# Fitting a nanobody to a hydrophobic patch with a basic rim

A site that mixes exposed nonpolar side chains with lysines and arginines poses an awkward problem: a binder has to exclude water from the greasy parts without stranding the charges beside them. The target here, a STAS/SEC14 domain-containing protein from Anaerolineae, presented such a site across its helices and adjoining loops. All structures and binding effects described are predictions; none was measured.

Target sequence: MDYQVGISSGCTYEMRDDGIAHFVFLNLKRDAVDVFVDTLKVIVQERVAAQQHSRTLVDASLLTMPTPYAVKRFQELVIDKPDKLRSSVAIITPSKMINTFTRTIFTRMPPDKKSHILLFNTEEEALLWLDARLEEVGP

Starting nanobody: EVQLQASGGGLVQAGGSLRLSCAASRSLDDDDLLGWYRQAPGKQRELVASILGGTITFYPDSVKGRFAISRDNAENTVYLQMNSLKPEDTAVYYCNTWNLDDEEFWGQGTQVTVSS

A model of the two together, with the target as the first chain:
Amino acid sequence: MDYQVGISSGCTYEMRDDGIAHFVFLNLKRDAVDVFVDTLKVIVQERVAAQQHSRTLVDASLLTMPTPYAVKRFQELVIDKPDKLRSSVAIITPSKMINTFTRTIFTRMPPDKKSHILLFNTEEEALLWLDARLEEVGP
Amino acid sequence: EVQLQASGGGLVQAGGSLRLSCAASRSLDDDDLLGWYRQAPGKQRELVASILGGTITFYPDSVKGRFAISRDNAENTVYLQMNSLKPEDTAVYYCNTWNLDDEEFWGQGTQVTVSS
């Protein structure tokens, strides 16, 4: 099933065979941000309705600067998070600047065993954590 | 479109301070990303300070604790306070803005020279 909403050269999406939604950012222009936010909203709604754990891999390793639109849409995404969501989001960002920006948006969320966002330097570390989250939280 | 004019550069002794100003031709939105960059001869342009949403600031390690970015919305001006200047801070300094519509604007540069 293809959940993708919109198309942008700045953000690609695939659903992996293991059920992880995989996004790769090439930039944070409006259309790239909209692909990520709008697609993830559809996936999250489906996962909540099915009572399934939503696992997401976000590759931000090529990003160096935030954009105002990205901050706005990501803040809205955090505010609008469904109450019943079980979610694990792994973000790959070796950039100190993107790391700081990302933490500022998401660290205001209360701790929640069902939903976590963590940052990693590498895809390998991110995928290992997403596997561990499947064990901890369940499908 | 926004025109940006950077000023305040000059020659300063190591350990000294300078304050750069970047005047915008019209009001900047509170949500704009504002930044200061520098470029030394033969080097790539590098970010030295940014401010997003008026509150979120970023500094690379090379200037953290020495440089401070701020904005004055009434004057449509972005500032860079540079303290404890070192000869390696010698560069042309540029300001830029990035708005919600993905429009990026650059100012002309102002030269900062720090003598040992």

Residues are numbered sequentially along each chain, rather than by an antibody scheme. In the starting model, binder Leu33, Leu47, Leu52, Ile56, Phe58 and Trp98 covered a patch built around target Pro68, Val71, Met97 and Phe101. At the rim, binder Asp61 paired with target Lys96, while CDR3 lay against target Lys29, Arg30 and Lys72.

## The edge of CDR2

The first trial, T55D, gave reason to expect stronger binding than the starting design. Binder Thr55 had made no lasting contact with the target, whereas Asp55 formed a salt bridge with target Arg108. The carboxylate probably helped by giving an idle position a partner on the basic rim. This variant became the running best.

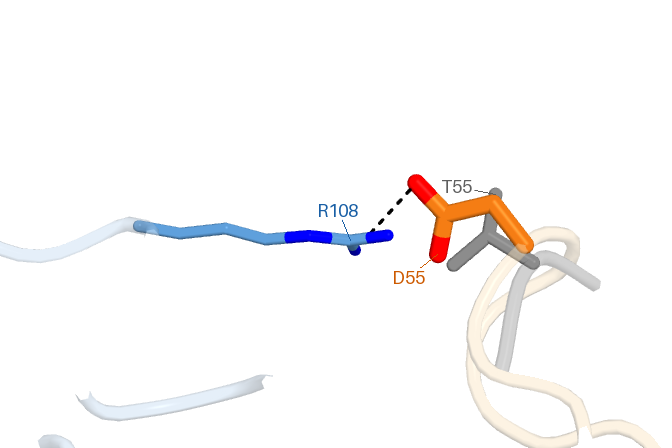
T55D beside target Arg108, with the old side chain in gray, the new one in orange and the target residue in blue. Dashes in these pictures mark polar contacts in a single prediction; the discussion ignores those that don't recur across predictions.

## The aspartates of CDR1 and CDR3

With D32R and D101H together, the binder was predicted to bind far less tightly, and neither mutation was kept. Binder Asp32 had only grazed target Pro68, but Asp101 had formed a salt bridge with target Arg30. The variant could not be placed reliably on the target. Removing acids and adding an arginine plausibly worked against a basic surface, although the two mutations' effects could not be separated.

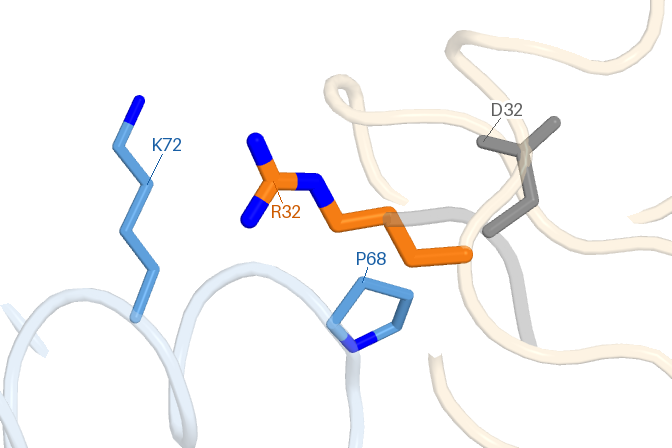
D32R, with the variant laid onto the earlier design's pose, near target Pro68 and Lys72.

Against the running best, the D31V and D102F variant lost heavily on predicted affinity and was dropped. Binder Asp31 had hardly reached target Pro68, while Asp102 had rested against target Lys29 and hydrogen-bonded to the backbone of Arg30. The variant docked differently, with Val31 on target Thr104 and Arg108, and Phe102 on target Val71, Lys72 and Gln75. Those new contacts belonged to another pose, so they could not be counted as additions to the original interface.

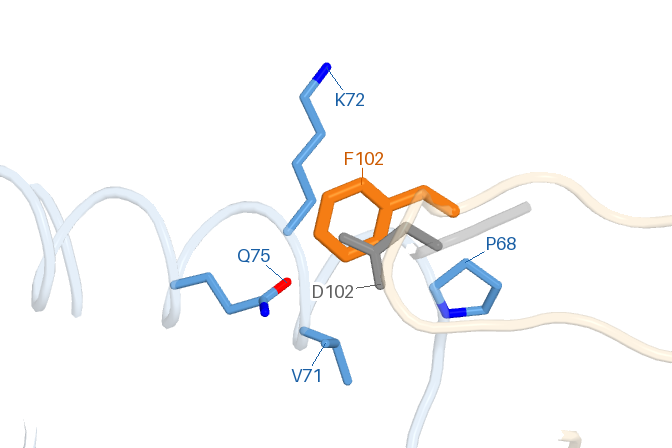
D102F, with the old binder laid onto the new pose, near target Pro68, Val71, Lys72 and Gln75.

With D102L alone, computed binding weakened sharply, and no dependable pose emerged. Leucine resembles aspartate in shape, but its side chain cannot accept a hydrogen bond from the backbone of target Arg30 or complement the nearby positive charge. Binder Asp102 therefore seemed to be a polar anchor, and it stayed.

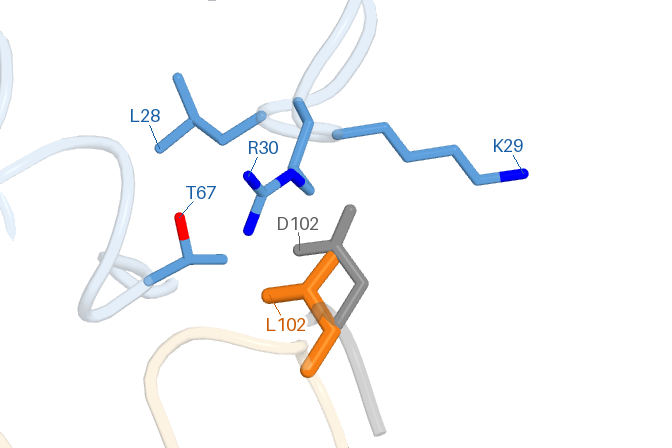
D102L with target Leu28, Lys29, Arg30 and Thr67.

## CDR2 against the helical face

There was reason to expect that I56E weakened binding. Binder Ile56 had lain against target Phe101, Thr104 and Arg108; Glu56 kept only Thr104, to which it also hydrogen-bonded. The salt bridge from binder Asp55 to target Arg108 disappeared, and binder Leu33 traded target Phe101 for Pro66. The new hydrogen bond apparently did not repay these losses, and isoleucine remained.

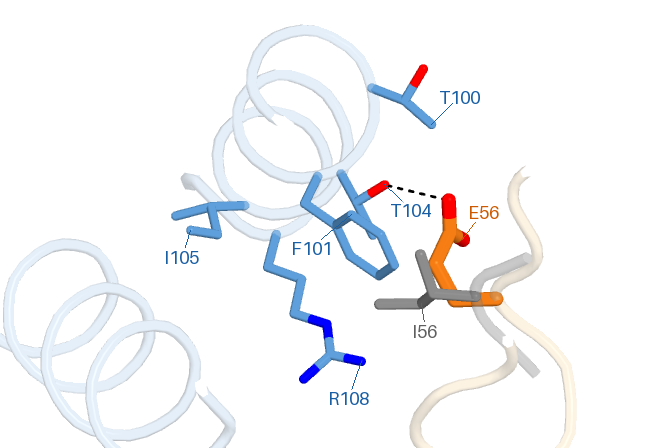
I56E with target Thr100, Phe101, Thr104, Ile105 and Arg108.

With F58L, the modelled binder appeared to hold the target less tightly. The ring of binder Phe58 had spanned target Lys96, Met97, Thr100 and Phe101, whereas leucine reached only Met97 and Thr100. Binder Leu33 also lost target Phe101, though Leu47 picked up target Met65. Leucine was probably too small to cover this stretch of helix, and it was not kept.

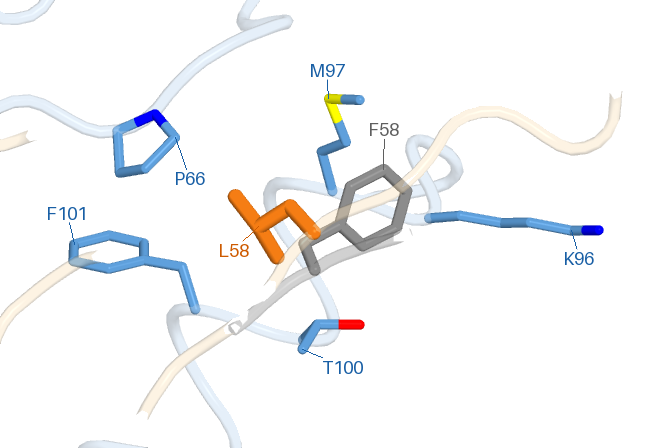
F58L with target Pro66, Lys96, Met97, Thr100 and Phe101.

The F58I variant lost to the running best on predicted affinity by a wide margin. Ile58 retained target Met97 and Phe101 but gave up Lys96 and Thr100, and binder Leu47 again met target Met65. The contacts did not clearly explain why it fared worse than its isomer leucine; branching at the β-carbon may have restricted its fit.

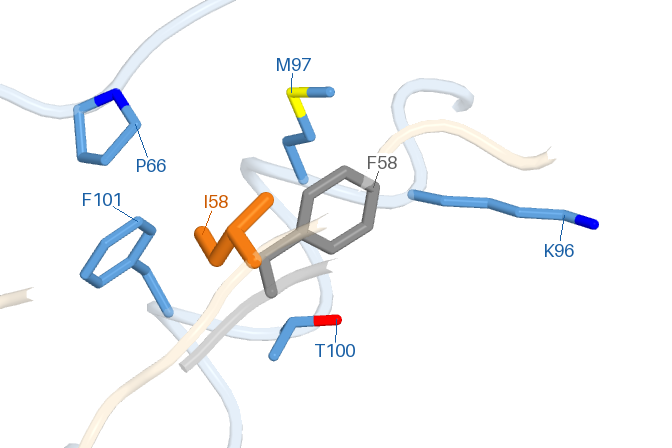
F58I with target Pro66, Lys96, Met97, Thr100 and Phe101.

With F58M, predicted binding weakened. Methionine also held target Met97 and Phe101 without Lys96 or Thr100, while binder Leu47 gained target Met65 and binder Leu33 lost target Phe101. A flexible nonpolar chain seemed an incomplete substitute for a broad, flat ring, so Phe58 stayed.

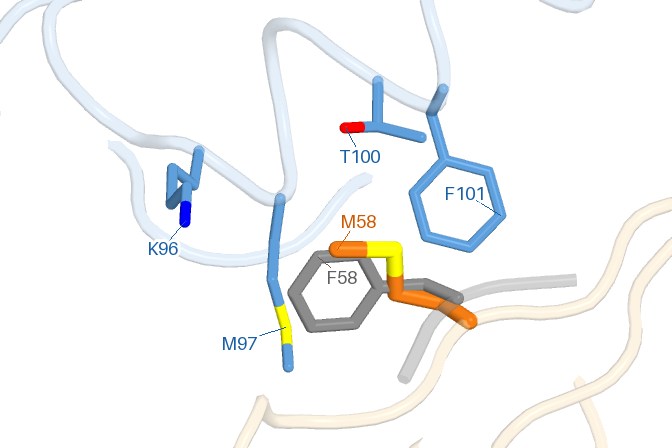
F58M with target Lys96, Met97, Thr100 and Phe101.

## The tip of CDR3

The L100S trial gave reason to expect weaker binding. Binder Ser100 preserved the backbone hydrogen bond to target Arg30 but lost leucine's packing against target Pro68 and Tyr69. Binder Asp102 also let go of target Lys29 and Arg30, suggesting that a longer side chain at position 100 helped seat the rest of the loop. The running best was unchanged.

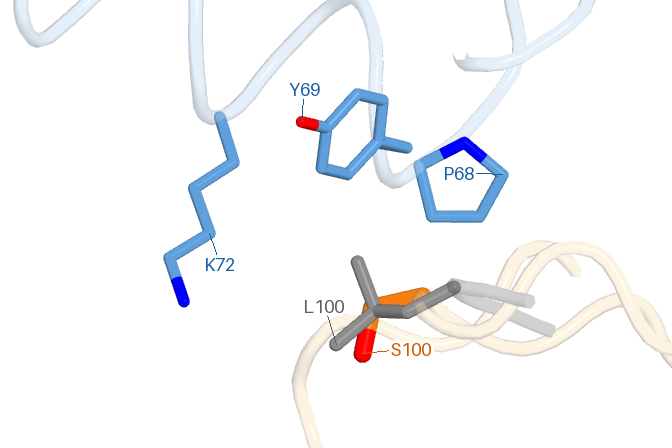
L100S with target Pro68, Tyr69 and Lys72.

## CDR2 around target Phe101

With I56W, the binder was predicted to bind less tightly. Trp56 kept target Thr104 and Arg108 and added Val71, Gln75 and Ile105, but lost Phe101; binder Leu33 gained target Pro66. Both tryptophan and glutamate had thus surrendered this position's contact with target Phe101, which may have mattered more than a wider footprint. Ile56 was retained.

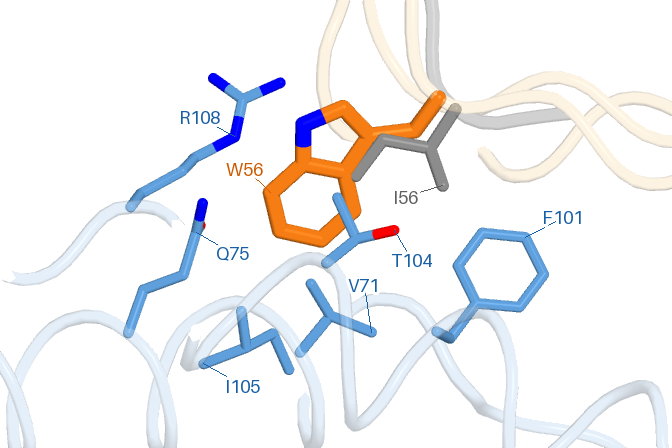
I56W with target Val71, Gln75, Phe101, Thr104, Ile105 and Arg108.

Against the running best, the L52M variant won on predicted affinity. In that design, binder Leu52 had touched target Val71 and Phe101; methionine kept both and also reached Pro68. Binder Ile56 gained target Ile105, although binder Asp102 slipped off target Lys29. The longer, unbranched chain probably followed the nonpolar surface more closely. L52M was carried forward with T55D.

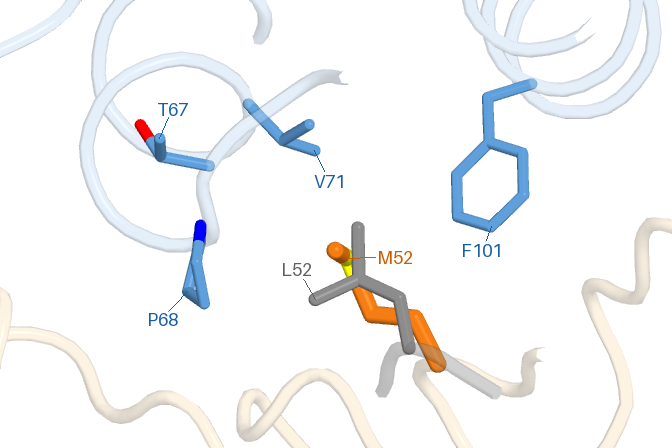
L52M with target Thr67, Pro68, Val71 and Phe101.

With F58V, computed binding fell steeply, and the mutation was discarded. Valine still touched target Met97, Thr100 and Phe101, but not Lys96. Binder Leu33 lost target Met97 and binder Ile56 lost target Ile105, while Leu47 once more gained target Met65. As with isoleucine, a β-branched side chain seemed a particularly poor replacement for the ring.

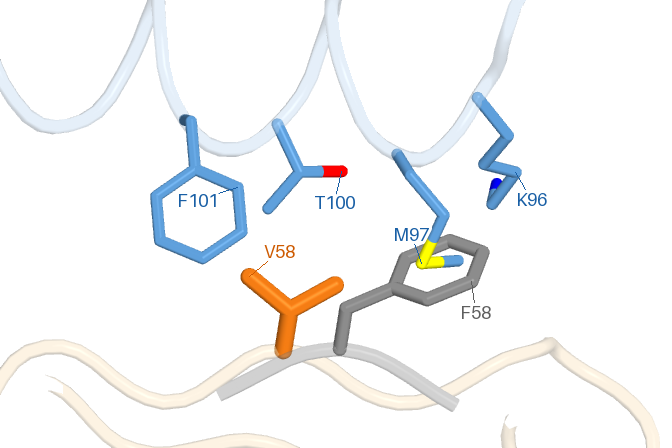
F58V with target Lys96, Met97, Thr100 and Phe101.

## CDR3 around target Pro68

There was reason to expect that W98Y and L100E together strengthened binding. Binder Tyr98 lay on target Thr67 and Pro68, as tryptophan had. Binder Glu100 kept the backbone hydrogen bond to target Arg30 and the packing against Pro68 and Tyr69, and it formed a salt bridge with Lys72, which leucine had merely touched. Binder Leu33 gained target Met65, and binder Asp102 recovered target Lys29.

Unlike serine, glutamate has enough hydrocarbon to pack while delivering a charge at its tip. That made an attractive explanation, but neither mutation was tested alone. Both entered the running best.

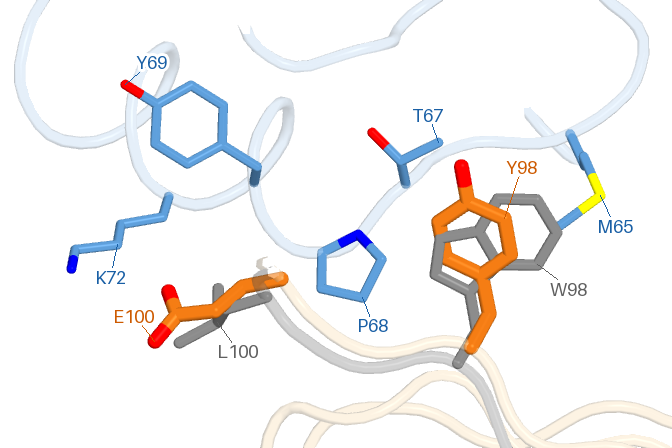
L100E and W98Y with target Met65, Thr67, Pro68, Tyr69 and Lys72.

## The CDR2 flank and CDR1

With F58D, the binder was predicted to bind far less tightly, and the model gave no trustworthy pose. The mutation replaced the ring covering target Lys96, Met97, Thr100 and Phe101 with a short carboxylate. Despite the nearby lysine, lost packing and the cost of burying a charge probably dominated. Phenylalanine stayed.

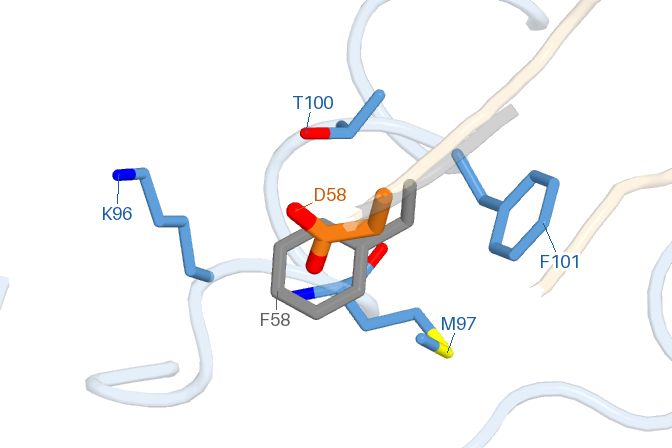
F58D with target Lys96, Met97, Thr100 and Phe101.

The D32E variant lost heavily to the running best on predicted affinity and was not kept. Both acids only brushed target Pro68. Binder Asp102 lost its contact with target Lys29, but that had also happened with the favorable L52M, so the contacts did not explain so large a drop.

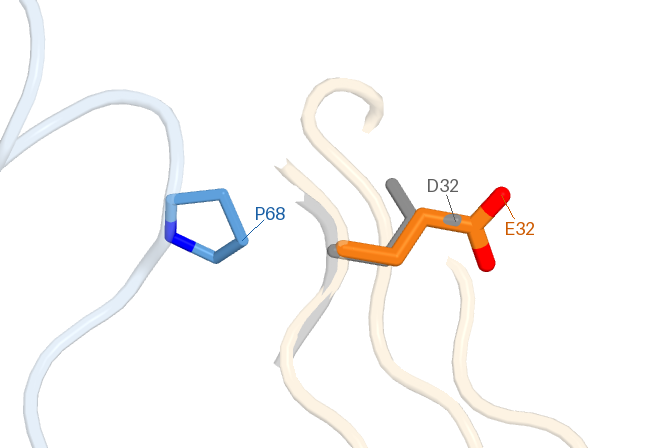
D32E beside target Pro68.

## The whole interface

The best design overall carried T55D, L52M, W98Y and L100E. Its interface was modelled with confidence, and it was predicted to bind far better than the starting nanobody.

Final sequence: EVQLQASGGGLVQAGGSLRLSCAASRSLDDDDLLGWYRQAPGKQRELVASIMGGDITFYPDSVKGRFAISRDNAENTVYLQMNSLKPEDTAVYYCNTYNEDDEEFWGQGTQVTVSS

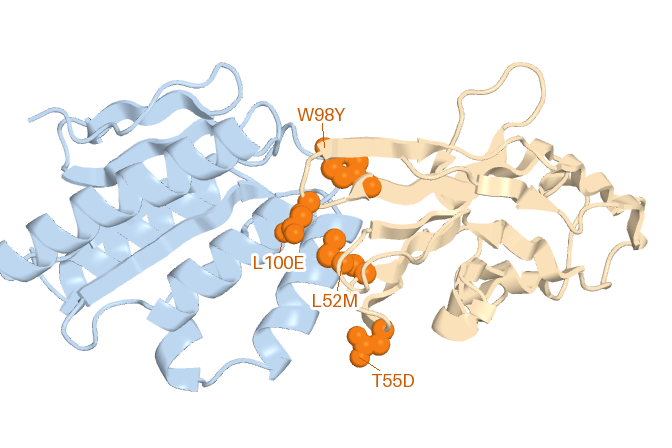
The final complex, with the target in pale blue, the binder in pale orange and the side chains that differ from the start as orange spheres.

The predictions favored a closely fitted nonpolar center over target Pro68, Val71, Met97 and Phe101. On the binder, that meant phenylalanine at 58, compact isoleucine at 56 and flexible methionine at 52, accompanied by Leu33, Leu47 and an aromatic ring at 98. Around this center they favored acids facing the basic rim: binder Asp55, Asp61, Glu100 and Asp101 paired with target Arg108, Lys96, Lys72 and Arg30, respectively, and binder Asp102 held the backbone of target Arg30. Of these acids, only Asp55 and Asp102 had their value isolated by single mutations.

The predictions argued against aliphatic or acidic replacements at binder position 58, glutamate or tryptophan at 56, a short side chain at 100 and hydrophobic residues at 102. They also urged caution with binder Asp32, however idle it looked. Added negative charge appeared to suit this target where it reached a basic partner and left the nonpolar packing intact.